# Sequence changes in a minibinder against CpaE

The target is the pilus assembly protein CpaE.

Target sequence: MLSTDNALALEAAGLQWHPRPGDRFVVRSVDMGGEVFTISEMVVEAHEYETGTILGFNGTTEWALDSLELADALWLPREDQMRELLGGTFRSLARSTDGRYQVLVELPHGPERVFTAEDAADAYAEALLALVSAATSRTV

Starting binder sequence: RTYRFRIFYGERGNALLVLAFDERGRQLARERLDVDLDRPVNEHPLRVRDRDFVFTATVKREGGEIDYDVEVRVR

This is the structural model for those sequences.
């Protein structure tokens, strides 16, 4: 699983989050206990009638995503999301005989680089951090 | 009046994050509800504005995986 340190580094480097179902995040407030949550498609509506009857539904509407206010939320991108963000720079994922993961990328105007970690998510994150840091080094 | 809830599952299965919204999409509350995996049914009251709700999480264990259904009702 992606480390919090790498997720924070990606955020600080300018990685933007557009929440969608299946995305994983932590809330940085103490009362949330460092728990990892997943954005679900579950939406429950409660309708108040004069009889007191209430209806529960499972589902997601776009208004719920548009109105999501998760201040202090830290996105934990998945391996597939980070690979997609790497895009054309991504070359391979390999697992060495010692069980560590190696992500190979070729960043623009640079040689091939290998990022190694015990968790594949962290190897992807280190590669993505290099890409995002290079892209955000320009001043606008 | 309509209340809408988004419910996010904690990855360890021991917590729910509940966001409550009014009919216009304004967030009214953000609450963590603890789930005891050793109990088959967990009930949590939650007051939003002047209305009391009860969230019920029914724990299911299938093939070593933990899952649960969540229902909401007005108290």
């Amino acid at each position: 699983m992606l480390s919090t340190d790498n997720a924070l580094a990606l955020e600080a480097a300018g990685l933007q989050w557009h929440p969608r179902p299946g995305d994983r995040f932590v809330v940085r407030s103490v009362d949330m206990g460092g728990e990892v949550f997943t954005i679900s498609e579950m939406v429950v509506e409660a309708h108040e009638y004069e009889t007191g009857t209430i209806l529960g539904f499972n589902g997601t509407t776009e208004w719920a995503l548009d109105s999501l206010e998760l201040a202090d939320a830290l996105w934990l991108p998945r391996e597939d999301q980070m690979r997609e963000l790497l895009g054309g720079t991504f070359r391979s994922l390999a697992r060495s005989t010692d069980g560590r993961y190696q992500v190979l990328v070729e960043l623009p105007h640079g040689p091939e680089r290998v990022f190694t970690a015990e968790d594949a998510a962290d190897a992807y994150a280190e590669a993505l951090l290099a890409l995002v840091s290079a892209a955000t080094s320009r001043t606008v | 009046r309509t209340y809408r809830f988004r419910i996010f599952y904690g990855e360890r299965g021991n917590a729910l994050l509940v966001l409550a919204f009014d009919e216009r999409g304004r967030q009214l509350a953000r609450e963590r509800l603890d789930v005891d995996l050793d109990r088959p049914v967990n009930e949590h009251p939650l007051r939003v504005r002047d209305r009391d709700f009860v969230f019920t999480a029914t724990v299911k264990r299938e093939g070593g995986e933990i899952d649960y259904d969540v229902e909401v009702r007005v108290r």

All structures, and the effect of every sequence change, are inferred from computer predictions rather than measured.

## F8W and G10Y

The F8W, G10Y mutant is predicted to lose much of the starting design's affinity. Binder F8, in the first strand, rests against target F25, F37, T38 and I39, while loop residue G10 only grazes the target. The mutant cannot be placed reliably. Added bulk at either position might be responsible.

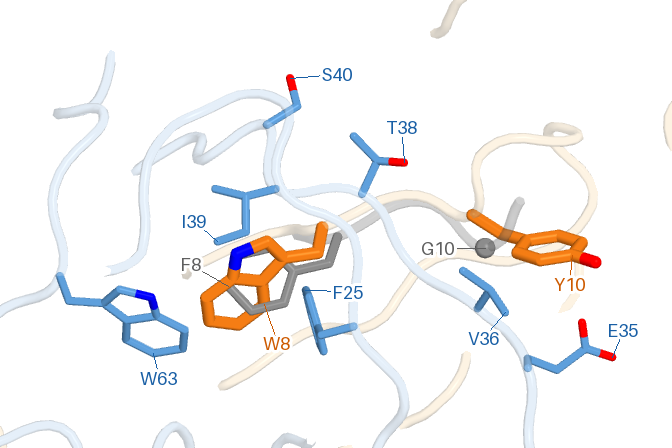
F8W and G10Y, with old side chains gray, new ones orange and target residues, including F25, V36 and I39, blue. The close-ups each come from a single predicted structure, whose polar contacts are dashed; only those that persist from model to model count as bonds in the text.

## Y3M and G10K

For Y3M with G10K, the prediction is greatly weakened binding relative to the starting design. Binder Y3 meets target A46 through both backbone and side chain. No dependable complex emerges, so losing this ring cannot be separated from losing the loop's flexible glycine.

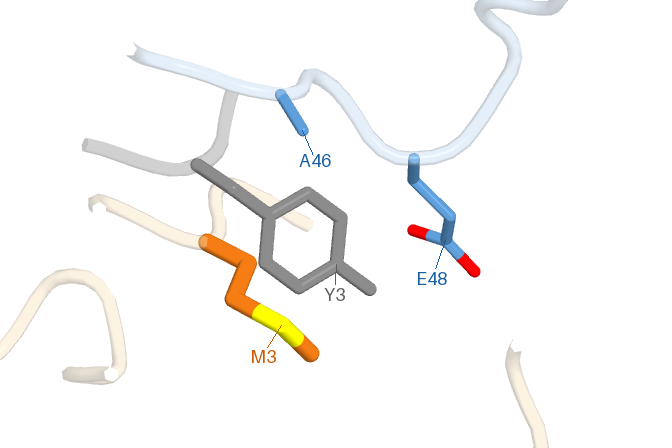
Y3M beside target A46 and E48.

## E11M, F21W and R30G

Combining E11M, F21W and R30G gives a large predicted loss. In the starting binder, E11 forms a salt bridge with target R24, F21 leans on target W63, and R30 on target M32. All three contacts are at risk, but the mutant's placement is too uncertain to show which matters.

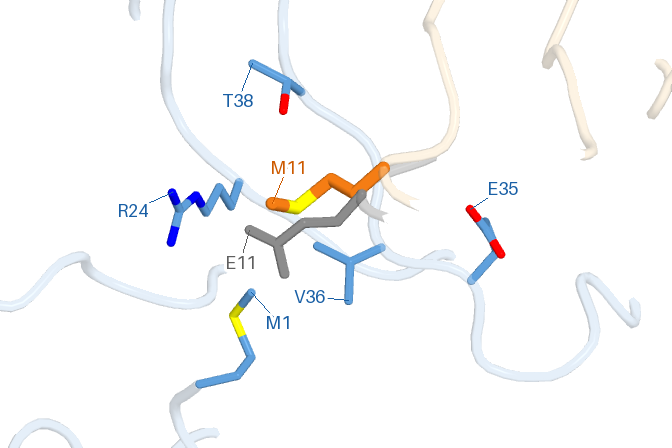
E11M near target R24, E35 and V36.

## F8L

With F8L alone, the binder is expected to bind far more weakly than the starting design, and it finds no convincing position on the target. Leucine is hydrophobic but smaller than phenylalanine and not flat. The patch around target F25 and I39 probably needs that particular ring shape, which would also fit the tryptophan result.

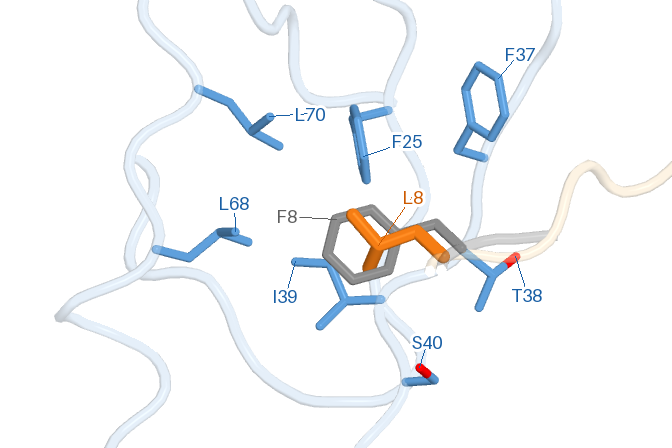
F8L among target F25, F37, T38 and I39.

## E11Y

The computed effect of E11Y on binding is positive. This binder loop position gives up its salt bridge to target R24 but keeps its backbone hydrogen bond to target V36, and tyrosine lies against target M1, R24 and V36. Broad ring contact may be worth more here than a charge pair. This mutant becomes the best design so far.

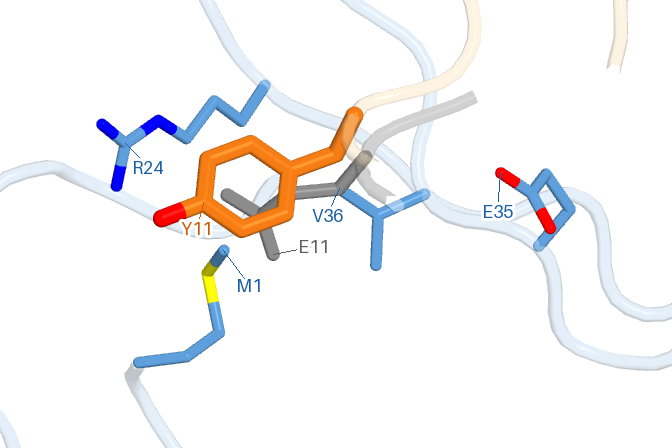
E11Y with target M1, R24 and V36.

## L17I, R51N and V70W

Bearing L17I, R51N and V70W, the binder is predicted to hold the target much less strongly. Binder I17 keeps leucine's partners, target F25, M32 and F37. Binder N51 loses the salt bridge to target E48, while W70 gains packing against target M42 and a backbone bond to target G56. The lost charge is one possible cause, and the mutant is dropped.

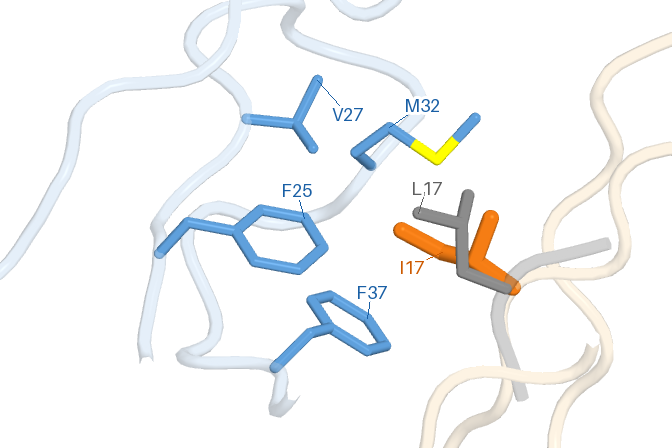
L17I among target F25, M32 and F37.

## F5M, R6F and L19Y

The F5M, R6F, L19Y mutant suffers a large drop in predicted affinity. Beforehand, binder F5 sits against target V44, binder R6 hydrogen-bonds to the backbone of target S40 and W63, and binder L19 skims target L70. Phenylalanine cannot supply arginine's side-chain bonds, though without a trustworthy mutant complex the cause stays open.

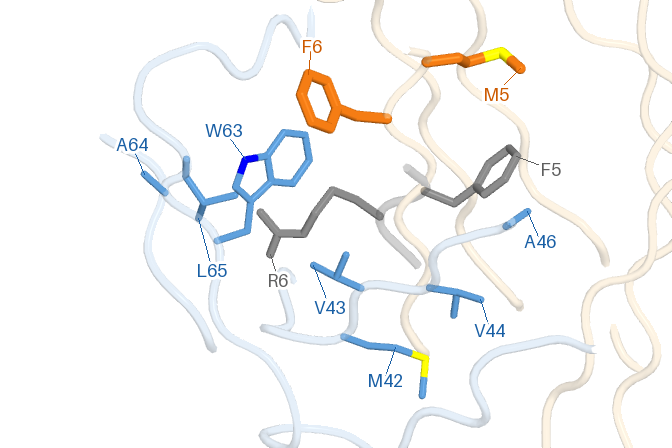
R6F and F5M, laid onto the earlier design's pose, near target V43, V44 and W63.

## I7L

For I7L, modelled binding is about unchanged relative to the best design so far. Both isomers touch target M42 and V44 and make backbone hydrogen bonds to target S40 and M42. Side-chain branching appears to matter little here, and the binder keeps I7.

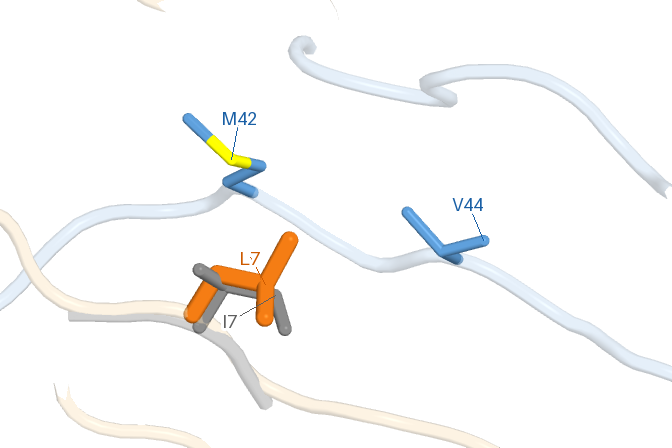
I7L against target M42 and V44.

## Y3W, Y9P and R30M

Together, Y3W, Y9P and R30M bring a large predicted gain. Binder W3 keeps its backbone bond to target A46 and spreads its larger ring over target A46 and I54. Binder P9 loses tyrosine's contact with target M42 but retains the backbone bond to target T38. Binder M30 trades a salt bridge with target D72 for hydrophobic contact with target V27, still touching target M32.

Better nonpolar packing and a stiffer backbone may both contribute. All three replacements are carried forward.

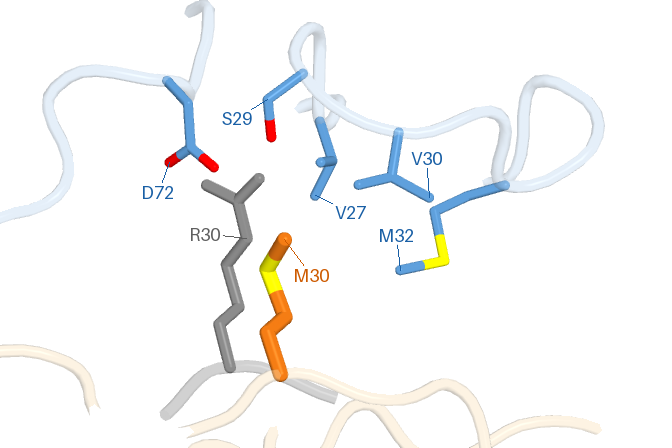
R30M near target V27, M32 and D72.

## R4W, D69N and V72T

With R4W, D69N and V72T, the binder is expected to bind about as strongly as the best design so far. Binder W4 loses the salt bridge to target E45 but adds contact with target V43. Binder N69 remains peripheral, and T72 keeps target V44 while losing target A46 and G56. Gains and losses may cancel, and none of the replacements is kept.

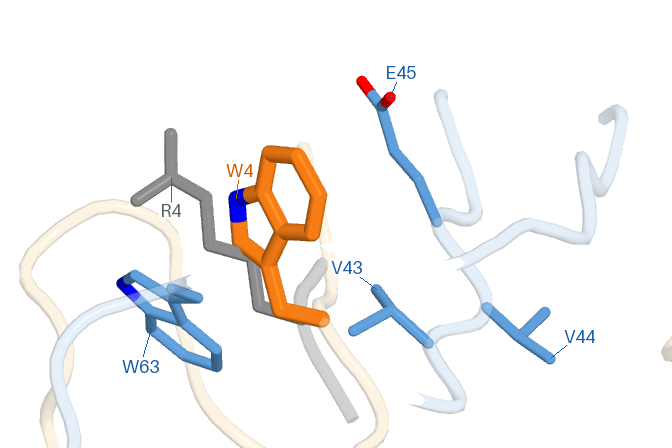
R4W beside target V43, E45 and W63.

## W3M and R4L

The computed effect of W3M with R4L is negative. Binder M3 keeps its backbone bond but no longer covers target A46 and I54, and binder L4 exchanges the salt bridge to target E45 for contact with target V43. The previous mutant tolerates a similar exchange, which hints that the missing tryptophan matters more.

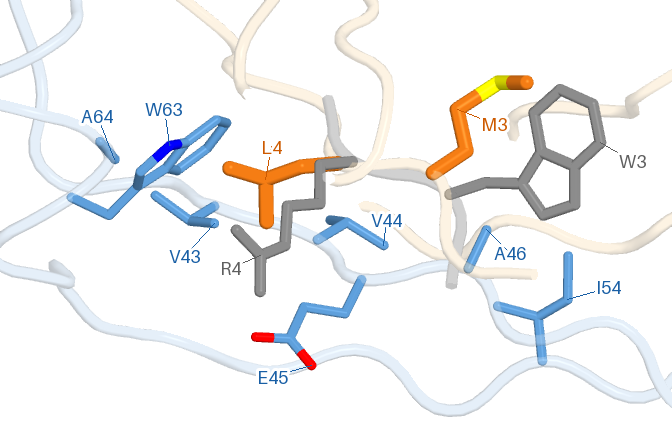
R4L and W3M with target E45, A46, I54 and W63.

## R1Y

Bearing R1Y, the binder is predicted to bind less strongly. Its first residue pairs with the backbone of target E48 either way, so the contacts do not explain the decline. A positive charge may simply suit this acidic neighbor better.

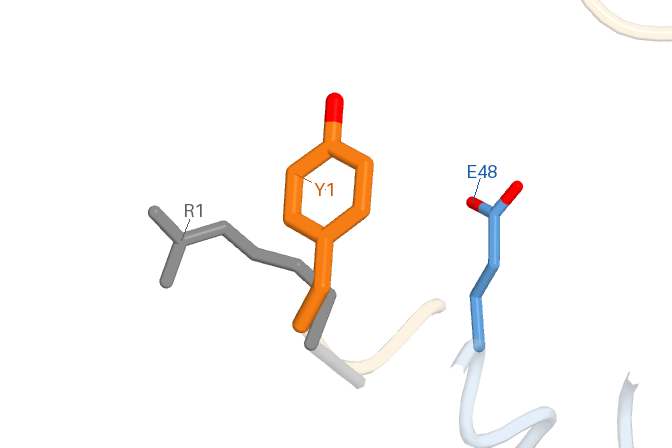
R1Y next to target E48.

## P9I

The P9I mutant loses predicted affinity. The backbone bond to target T38 survives, but neighboring binder F8 loses touch with target S40, and binder F21 shifts from target L68 to S67. Proline's restricted backbone may help position the end of the first strand.

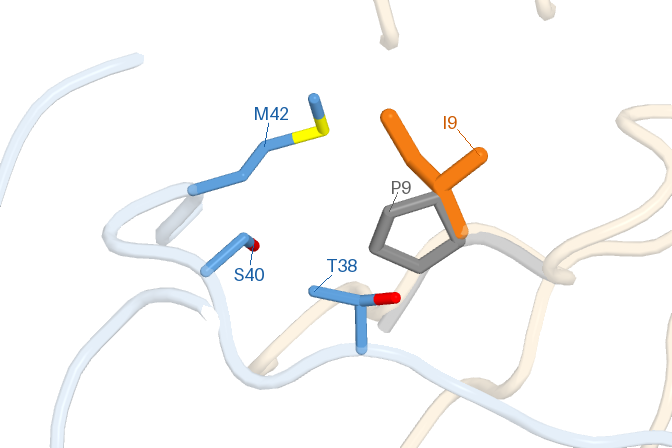
P9I near target T38, S40 and M42.

## P9H and L17V

For P9H with L17V, predicted binding falls far below that of the best design so far, with no reliable bound arrangement. Binder L17 normally reaches target F25, M32 and F37. Valine may be too short for this hydrophobic patch, but removing the proline could also account for the loss.

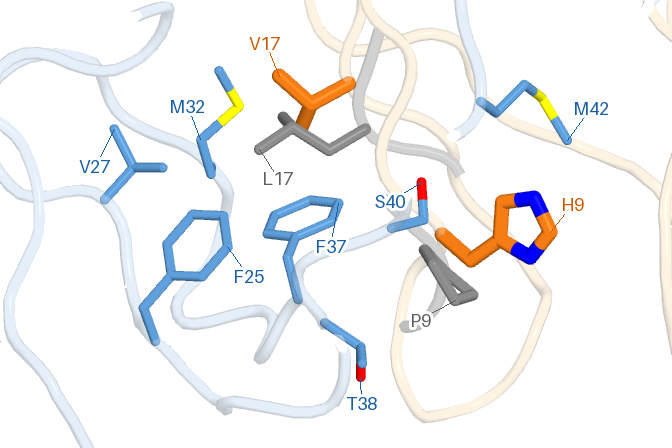
P9H and L17V with target F25, M32, F37 and T38.

## I7F

The computed verdict on I7F is roughly neutral. Binder F7 still contacts target M42 and V44, and adds a backbone hydrogen bond to target S40. As with leucine, the site seems to accept different hydrophobic shapes. The binder again keeps I7.

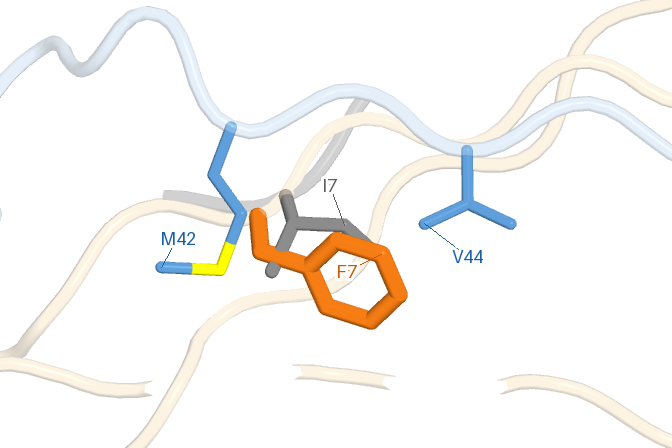
I7F against target M42 and V44.

## G10Y and V74I

With G10Y and V74I, the binder is expected to bind far more weakly than the best design so far. Binder Y10 presses against target E35, V36 and F37, which glycine only brushes, while binder Y11 loses a backbone hydrogen bond to target E35. Binder position 74 moves from target I54 to A46 and E48. The loop may be strained despite its extra contacts, although neither replacement is tested alone.

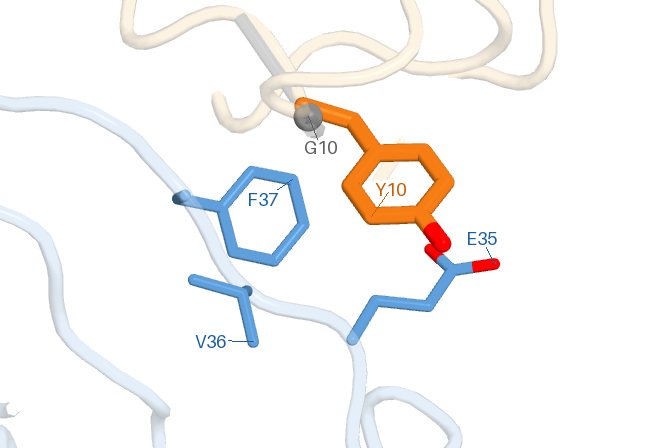
G10Y beside target E35, V36 and F37.

## Q27R and E71S

The modelled effect of Q27R with E71S is positive. Binder Q27, in a loop, scarcely reaches target E69, whereas arginine forms a salt bridge with target D72. Binder S71 gives up glutamate's contact with target F57. The new charge pair is a plausible contributor, though both replacements also make the binder more positive toward an acidic target. Both are carried forward.

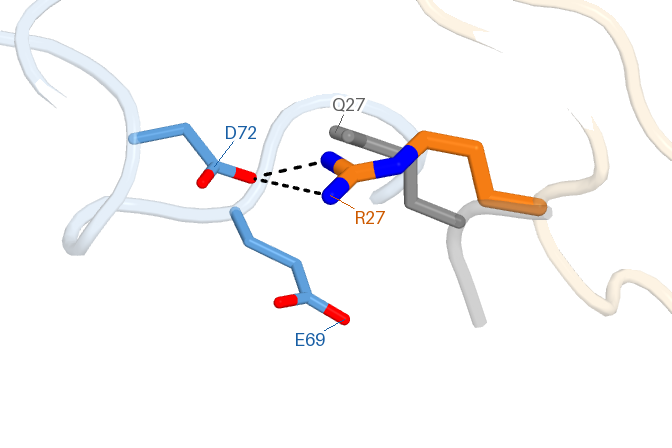
Q27R near target E69 and D72.

## R6F and P9L

Bearing R6F and P9L, the binder is predicted to bind much less strongly. Binder R6 hydrogen-bonds to target S67 and the backbone of target S40 and A64, whereas phenylalanine offers only packing, against target V43, T61, W63 and A64. Binder L9 keeps the backbone bond to target T38, but binder F8 loses contact with target T38 and S40. Lost polar bonds and lost rigidity could both contribute.

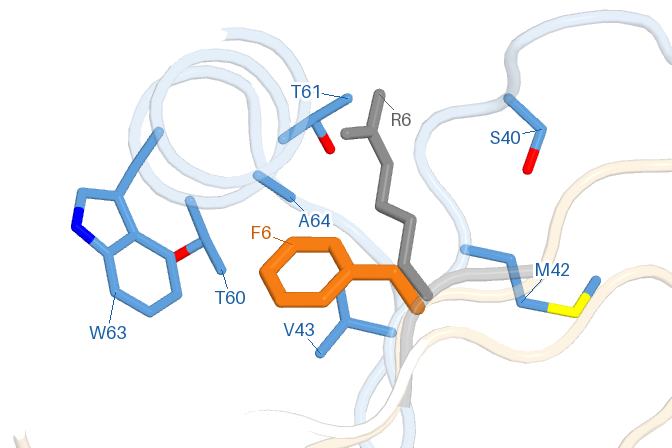
R6F among target S40, V43, W63 and A64.

## What CpaE wants from a binder

The best design overall carries Y3W, Y9P, E11Y, Q27R, R30M and E71S. Its interface is confidently modelled, and it is predicted to bind far better than the start.

Final binder sequence: RTWRFRIFPGYRGNALLVLAFDERGRRLAMERLDVDLDRPVNEHPLRVRDRDFVFTATVKREGGEIDYDVSVRVR

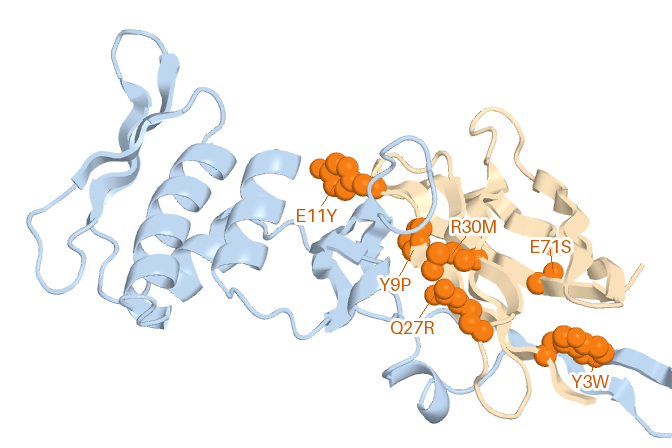
The final complex, with the target pale blue, the binder pale orange and side chains that differ from the start as orange spheres.

The predictions favor a first strand whose positions 1, 3, 5, 7 and 9 pair with the backbone of target E48, A46, V44, M42 and T38. Single replacements support arginine at binder position 1, phenylalanine at 8, proline at 9 and tyrosine at 11, while position 7 accepts several hydrophobic side chains.

Combined replacements suggest, less firmly, tryptophan at binder position 3 over target I54, and leucine at 17 and methionine at 30 around target M32. They also point to a hydrogen-bonding arginine at binder position 6 and a positive charge at 27 facing target D72.

The predictions argue against replacing binder F8 or P9 and, more tentatively, against enlarging G10 or making position 6 nonpolar. Extra contact alone does not ensure better predicted binding.